Scientist: The target is a DUF4911 domain-containing protein from Desulfatibacillum: MECNLHKYRVDPREIHFIRFIMEACDHVAVVSTIDVKSGLISLSVPPDREEEAEEIMNSLGRSMFLDKLEDREQTP

The starting binder is a nanobody: EVQLVESGGGLVQAGGSLRLFCAASGFFSNDDLMAWLRQAPGKRREWVALITSDGRIKYADSVKDRFTISRDNAKNTVSLQMNSLKPEDTAIYFCARRQSPSLFLWGQGTQVTVSS

Folding the sequences together gives this model.
Amino acid sequence: MECNLHKYRVDPREIHFIRFIMEACDHVAVVSTIDVKSGLISLSVPPDREEEAEEIMNSLGRSMFLDKLEDREQTP
Amino acid sequence: EVQLVESGGGLVQAGGSLRLFCAASGFFSNDDLMAWLRQAPGKRREWVALITSDGRIKYADSVKDRFTISRDNAKNTVSLQMNSLKPEDTAIYFCARRQSPSLFLWGQGTQVTVSS
Repeated sequence: MECNLHKYRVDPREIHFIRFIMEACDHVAVVSTIDVKSGLISLSVPPDREEEAEEIMNSLGRSMFLDKLEDREQTP
Repeated sequence: EVQLVESGGGLVQAGGSLRLFCAASGFFSNDDLMAWLRQAPGKRREWVALITSDGRIKYADSVKDRFTISRDNAKNTVSLQMNSLKPEDTAIYFCARRQSPSLFLWGQGTQVTVSS
């Protein structure tokens, strides 16, 4: 199974909300905490669920502090 | 052991209101996260509102200021007051609960239909 990683910086208090929502949406993403203090997380998303995961994060970002970090996951 | 039962759905005209209820049986924990999500036909499931046991609340932007989530810990229920309903609010509404790291619960859903 091939998954893409997407990094975000979020309010550390919101990480549990993000995990809960991803689980509730049929585990569309696996959330890993890179650094709890700074709120650095990564989402592991299957290629066919990328649009769904992005829509969820955009929706959450309207109700919490959430910043997508540009990374090189788009291309090899 | 623990069950979630949604109720309160139905058909309503645009601009109207409905109140959804989610009742949990069994034991509950002060660490629980509870949420309402919805899924319209042909669309992905989207979150609507969530509430923690200590009362922190979040709403999706599309429903903010129109919907109100509340929790009654004594009755172990969560409700969703939906005001100013729009046709795009038409969906099956699901209650979800994370009771422990390994136990995630869903209800069967309740249909809300908003006619124009």

Where do they meet?

Colleague: On a mostly helical patch of the target, where hydrophobic Phe17, Phe20, Ile21 and Ala24 are accompanied by acidic Glu14 and Glu23. The binder uses all three CDR loops and framework residues such as Trp47. Numbering is sequential along each chain, not an antibody scheme. All structures and outcomes here are computed, not measured.

Scientist: Is binding gained or reduced with the binder replacements L33F, M34L, R97Y and F104R?

Colleague: Neither; predicted binding is about unchanged, so the start remains the running best. In CDR1, Phe33 keeps target Phe17 and Phe20 but loses His16. In CDR3, Arg104 gives up packing on target Phe20, Glu23 and Ala24 and only grazes Glu23. Binder positions 34 and 97 hardly participate. The contacts don't explain why the losses are tolerated.

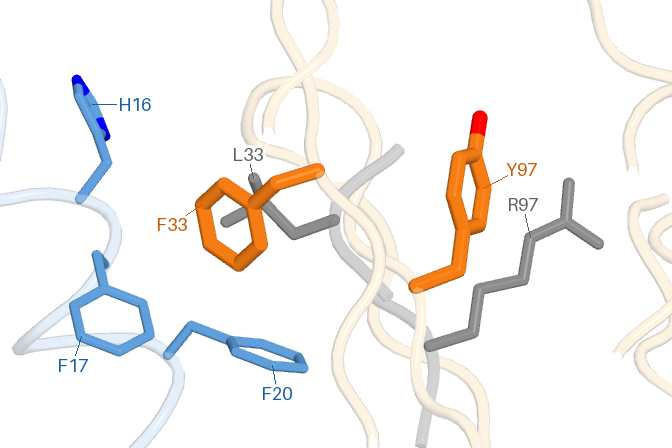
L33F and R97Y near target His16, Phe17 and Phe20, with old side chains gray, new ones orange and target residues blue. Throughout, dashed lines are the polar contacts of just the one model drawn; the description keeps to bonds found in a majority of the models.

Scientist: Does F104V hurt binding?

Colleague: No, modelled binding is essentially unchanged, and the replacement isn't kept. The smaller valine retains target Phe20 but no longer reaches Glu23 or Ala24. New contacts, binder Lys58 with target Ser63 and binder Arg98 with target His16, may compensate.

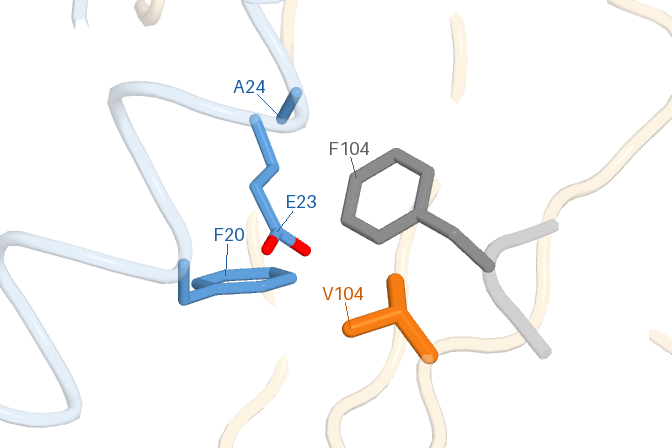
F104V beside target Phe20, Glu23 and Ala24.

Scientist: Do M34L, R56E, K58V and A96I make the association less stable?

Colleague: Yes, it is predicted to be less stable, with no reliable bound arrangement. In the running best, CDR2 residues Arg56 and Lys58 both form salt bridges with target Glu14. Reversing one charge and removing the other plausibly hurts, though the other replacements may contribute.

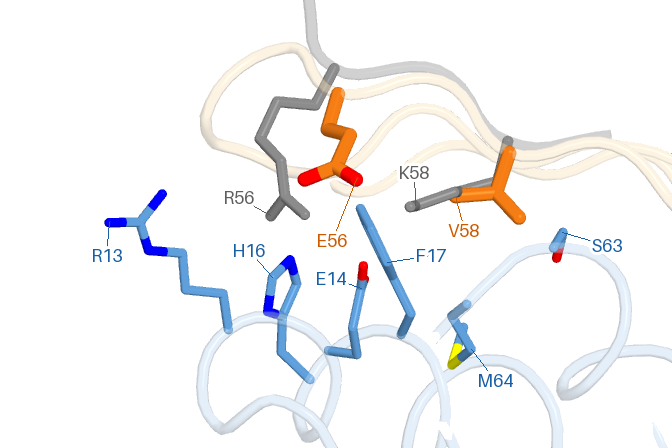
K58V and R56E overlaid on the earlier pose, near target Glu14, Phe17 and Ser63.

Scientist: Is binding gained or reduced with A96L alone?

Colleague: Reduced, in the prediction, and the binder can't be placed with confidence. Its Ala96, in CDR3, only brushes target Phe20. There may be room for a methyl group there but not for leucine.

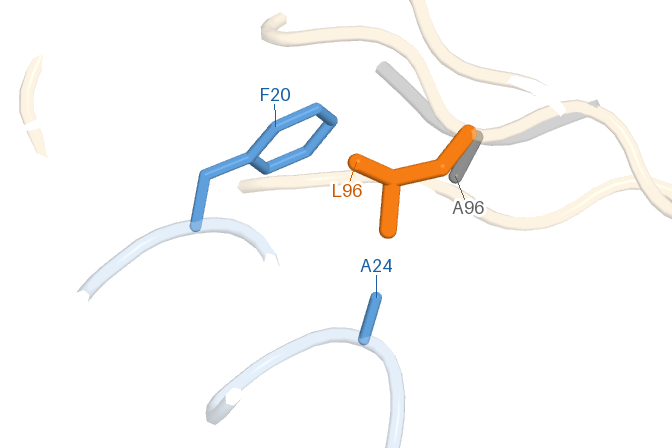
A96L overlaid on the earlier pose, near target Phe20 and Ala24.

Scientist: Do L33T, R56Y, R97M and F104Y hurt binding?

Colleague: Yes, they hurt predicted binding, again leaving the pose uncertain. Binder Tyr56 cannot reproduce arginine's salt bridge to target Glu14, and Thr33 offers less hydrophobic surface to the target's rings. Either could matter, but neither is isolated here.

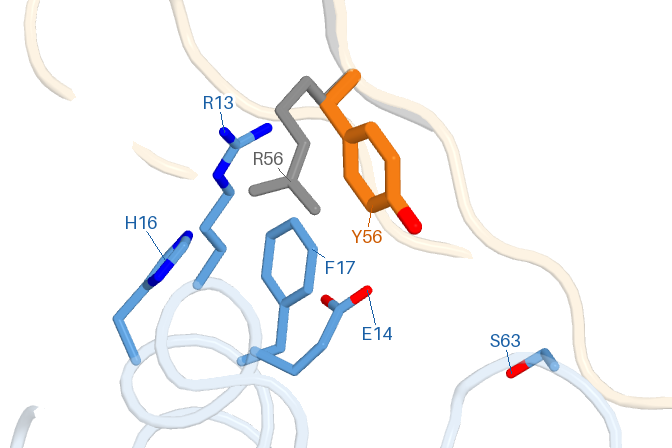
R56Y overlaid on the earlier pose, near target Arg13, Glu14 and Phe17.

Scientist: Does F104I make the association less stable?

Colleague: No, the modelled association becomes far more stable, and this candidate is now the running best. Isoleucine touches the same target residues as phenylalanine: Phe20, Glu23 and Ala24. Contacts alone therefore don't explain the gain. Its branched shape may fit better than a flat ring while keeping the reach that valine lacks.

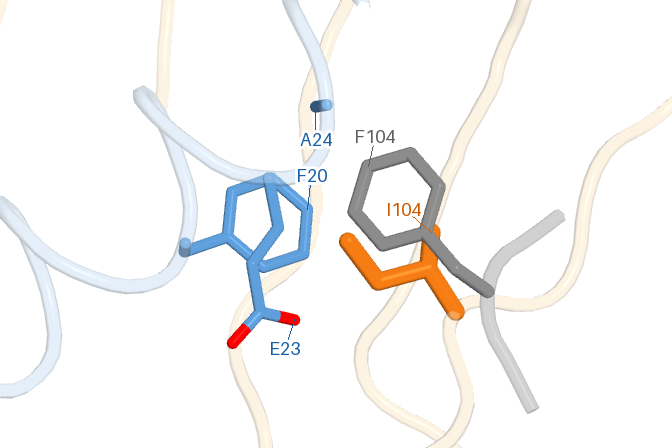
F104I beside target Phe20, Glu23 and Ala24.

Scientist: From there, is binding gained or reduced with L33S, L50F, R98T and I104L?

Colleague: Greatly reduced, by prediction. Binder Ser33 loses target His16 and Phe20, while Phe50 in CDR2 loses target Phe20 and Ile21. Binder Thr98 lacks arginine's salt bridge to target Glu23, and Leu104 retains only target Phe20. Thinner coverage of the hydrophobic patch is a likely cause.

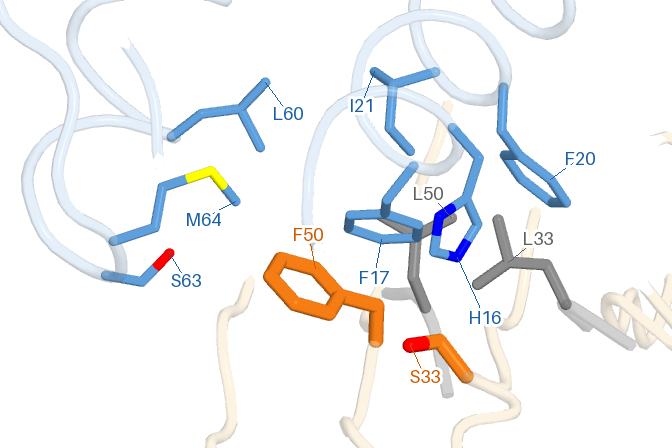
L50F and L33S near target His16, Phe17, Phe20 and Ile21.

Scientist: Do D31Q, K58V, Y59A and R97L hurt binding?

Colleague: Yes, computed binding weakens. Binder Val58 rests against target Ser63 and Met64, but loses lysine's salt bridge to Glu14, packing on Phe17 and hydrogen bond to the Ser63 backbone. The other replaced positions make little or no contact, so position 58 is the main suspect.

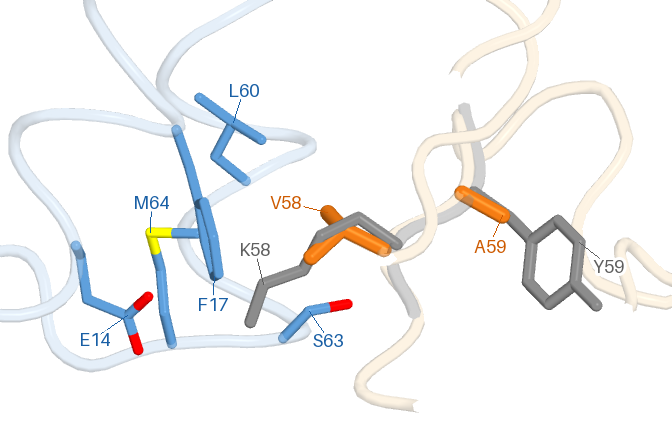
K58V and Y59A near target Glu14, Phe17, Ser63 and Met64.

Scientist: Do L33F, A35F, R56K and K58Y make the association less stable?

Colleague: Yes, far less stable in the prediction. In CDR1, Phe35 reaches beyond target Phe20 to Ile21 and Ala24. But binder Lys56 loses target Phe17, Tyr58 trades a salt bridge to target Glu14 for a hydrogen bond, and Leu50 loses target Phe20. The added rings may crowd their neighbours out of position.

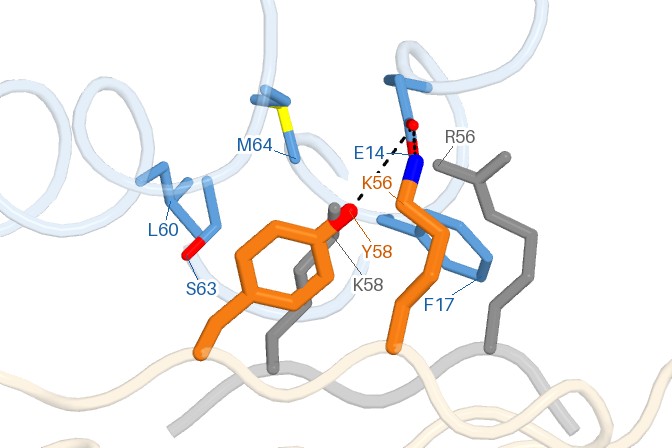
K58Y and R56K near target Glu14, Phe17, Leu60 and Ser63.

Scientist: Is binding gained or reduced with L33Y, L50I, R56S and A96N?

Colleague: Predicted binding is reduced. Binder Ser56 cannot form the salt bridge to target Glu14, Tyr33 leaves target His16 and Phe17, and Ile50 loses target Phe20. Binder Asn96 gains a hydrogen bond to the target's Ala24 backbone, but framework Arg45 loses its own, so that may be merely an exchange.

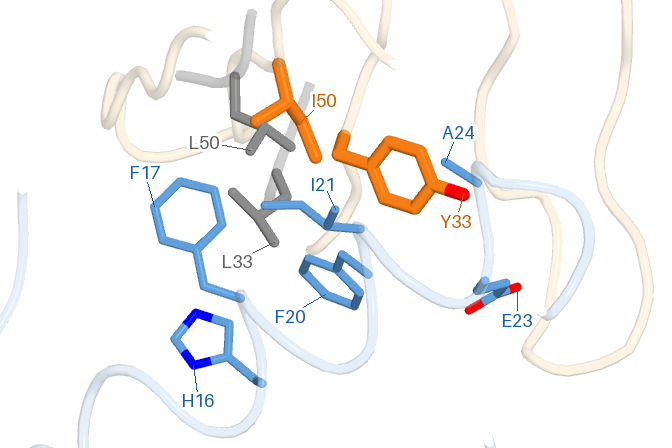
L50I and L33Y near target His16, Phe17, Phe20 and Ala24.

Scientist: Do D31L, L33V, R97H and R98S hurt binding?

Colleague: Yes, binding is expected to suffer. The binder's shorter Val33 misses target His16, and Ser98 keeps target Phe20 but loses the salt bridge to Glu23. Binder Leu50 also comes off target Phe20. Shortening these side chains may loosen the fit; positions 31 and 97 contribute little contact.

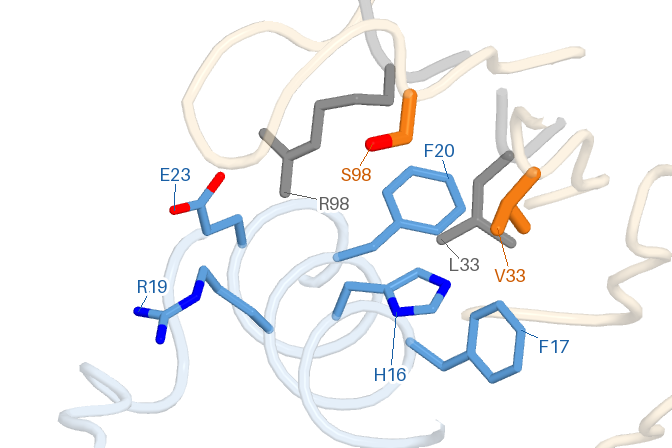
L33V and R98S near target His16, Phe20 and Glu23.

Scientist: Does R56Y alone make the association less stable?

Colleague: Yes, modelled stability falls. Tyrosine still lies against target Phe17, but the salt bridge to Glu14 disappears, and binder Leu33 and Leu50 lose some packing. Arginine's pairing with that acid apparently outweighs any repulsion from nearby target Arg13.

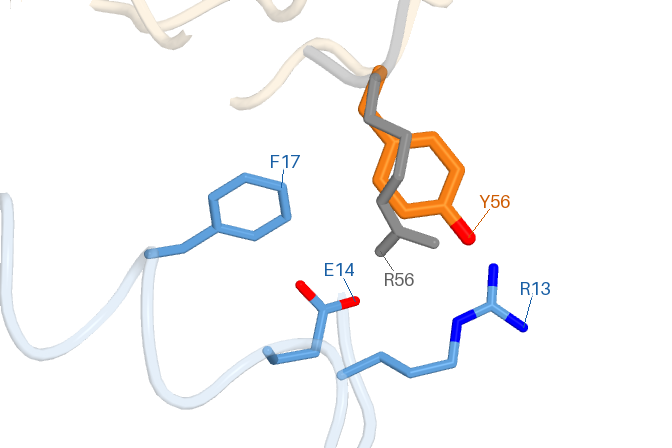
R56Y beside target Arg13, Glu14 and Phe17.

Scientist: Is binding gained or reduced with M34L, I57A, K58H and R98E?

Colleague: Gained, by prediction, and all four join F104I in the running best. Binder His58 gives up the salt bridge to target Glu14, but nestles against Leu60, Ser63 and Met64 and hydrogen-bonds to Ser63. Binder Glu98 pairs with target Arg19, though it sits near the like-charged Glu23, which now hydrogen-bonds to binder Ser102. Leu34 and Ala57 only skim the target. No single replacement can take the credit.

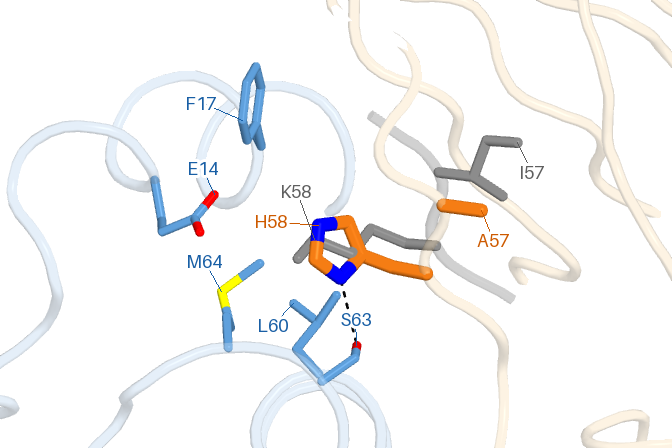
K58H and I57A near target Glu14, Leu60, Ser63 and Met64.

Scientist: Do T52M, H58Q, R97M and S102Y hurt binding?

Colleague: Yes, predicted binding drops sharply. Binder Gln58 keeps a hydrogen bond to target Ser63 but loses histidine's packing on Leu60, Ser63 and Met64. In CDR3, Tyr102 leans on target Arg19 instead of bonding to Glu23. Both methionines keep their predecessors' contacts, which points toward positions 58 and 102.

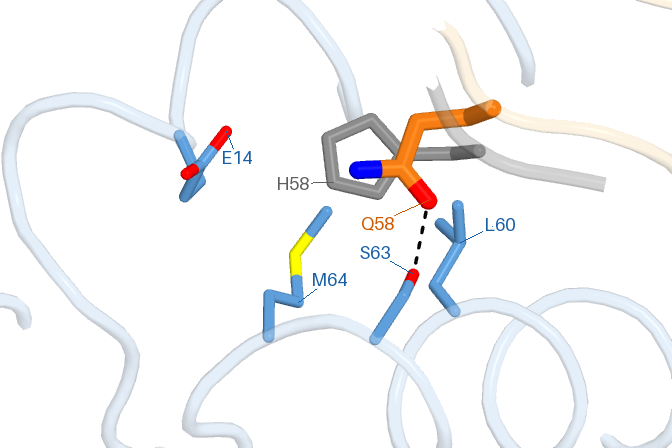
H58Q beside target Glu14, Leu60, Ser63 and Met64.

Scientist: Do F28V, D31K, T52N and D54E make the association less stable?

Colleague: No, the computed association becomes more stable, making this the running best. In CDR2, Asn52 touches target Phe17 as threonine does, and the other three have no lasting contact. Binder His58 gains a hydrogen bond to target Glu14, Arg56 adds packing on that acid, and Trp47 reaches target Ile56, although Leu33 loses target Phe17. The benefit may be indirect, through repositioned loops.

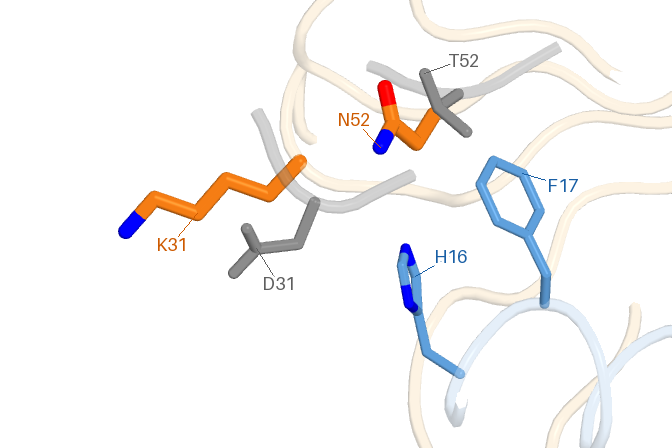
T52N and D31K with target His16 and Phe17.

Scientist: Is binding gained or reduced with L34I, A35L, H58F and E98K?

Colleague: Modelled binding is reduced. Binder Phe58 preserves histidine's packing but cannot make its hydrogen bonds to target Glu14 and Ser63, which may explain the decline. Binder Lys98 gains a salt bridge to target Glu23 and Leu35 reaches target Ile21, yet these don't rescue the candidate.

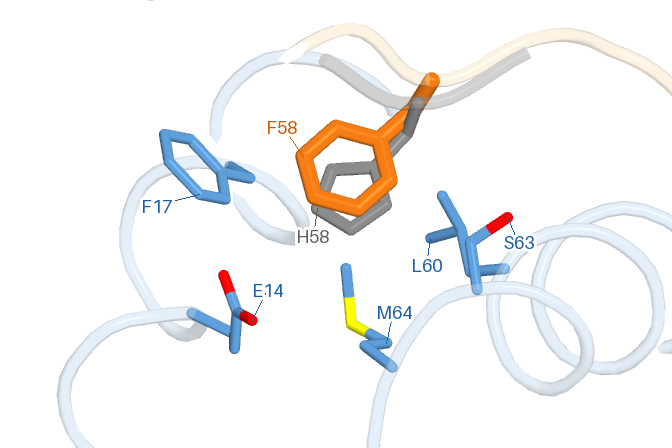
H58F near target Glu14, Phe17, Leu60 and Ser63.

Scientist: Does P101L hurt binding?

Colleague: No, predicted binding is essentially unchanged, and proline stays. This CDR3 proline has no persistent contact, and leucine only grazes target Arg19 and Glu23, probably burying too little surface to matter.

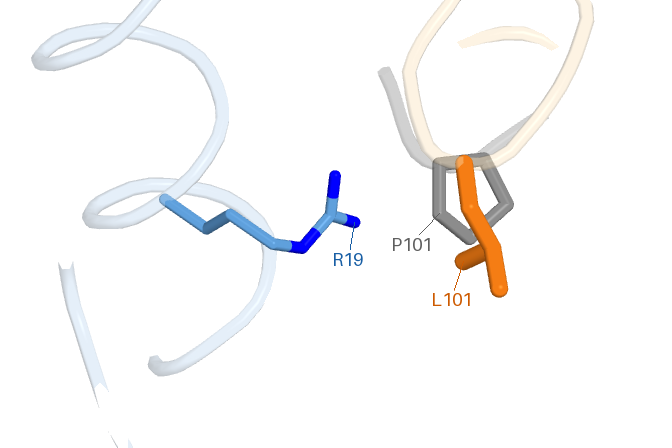
P101L beside target Arg19.

Scientist: Do N30S, L34M, N52D and S102G make the association less stable?

Colleague: Yes, it is expected to be less stable. Binder Gly102 lacks the hydroxyl to bond with target Glu23. Binder Asp52 still touches target Phe17, but its charge may disturb the network around target Glu14, which loses its hydrogen bond to binder His58. Positions 30 and 34 remain marginal.

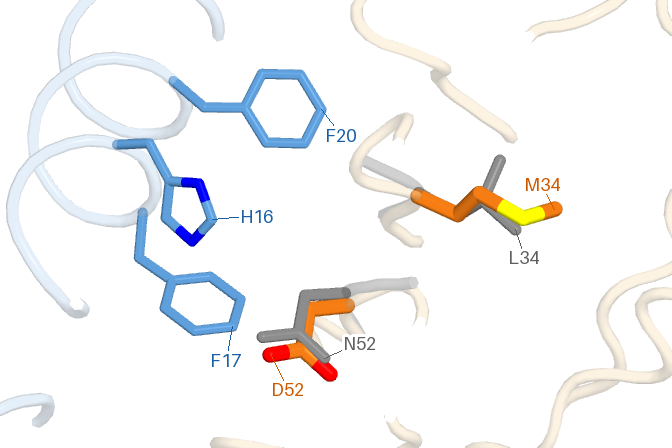
N52D and L34M near target His16, Phe17 and Phe20.

Scientist: Is binding gained or reduced with L33V, A96I, E98P and S102P?

Colleague: Greatly reduced in the prediction, with no dependable pose. In the running best, Leu33, Ala96 and Glu98 all touch target Phe20, and Ser102 bonds to target Glu23. Two new prolines could distort CDR3, and isoleucine may crowd position 96, but their effects can't be separated.

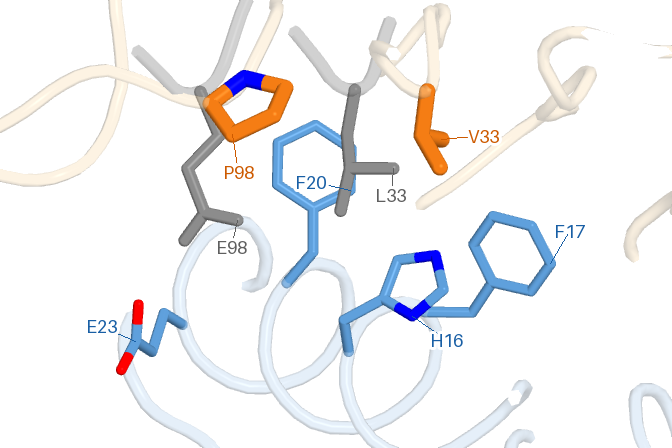
L33V and E98P with target His16, Phe17, Phe20 and Glu23.

Scientist: Which candidate is best overall?

Colleague: The one carrying F28V, D31K, M34L, T52N, D54E, I57A, K58H, R98E and F104I. Its predicted binding is far better than the start's, with moderate confidence in the interface. Its sequence is: EVQLVESGGGLVQAGGSLRLFCAASGFVSNKDLLAWLRQAPGKRREWVALINSEGRAHYADSVKDRFTISRDNAKNTVSLQMNSLKPEDTAIYFCAREQSPSLILWGQGTQVTVSS

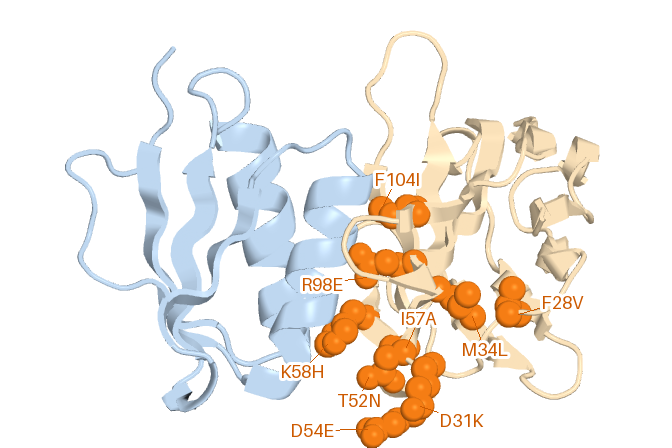
The final complex, target pale blue and binder pale orange, with side chains that differ from the start as orange spheres.

Scientist: What does this target want from a binder?

Colleague: The predictions favor closely fitting hydrophobic side chains over target Phe17, Phe20, Ile21 and Ala24. Binder Ile104 has the clearest support, alongside retained Leu33, Leu50 and Trp47, with small alanines at 35 and 96. For the polar contacts, they favor binder Arg56 paired with target Glu14, His58 both packing and hydrogen-bonding around target Ser63, and Ser102 bonding to target Glu23, though the last two rest on combined replacements.

They disfavor losing the positive charge at binder position 56 or enlarging Ala96. Less certainly, they discourage shortening Leu33, adding several aromatic rings together, or introducing prolines into CDR3.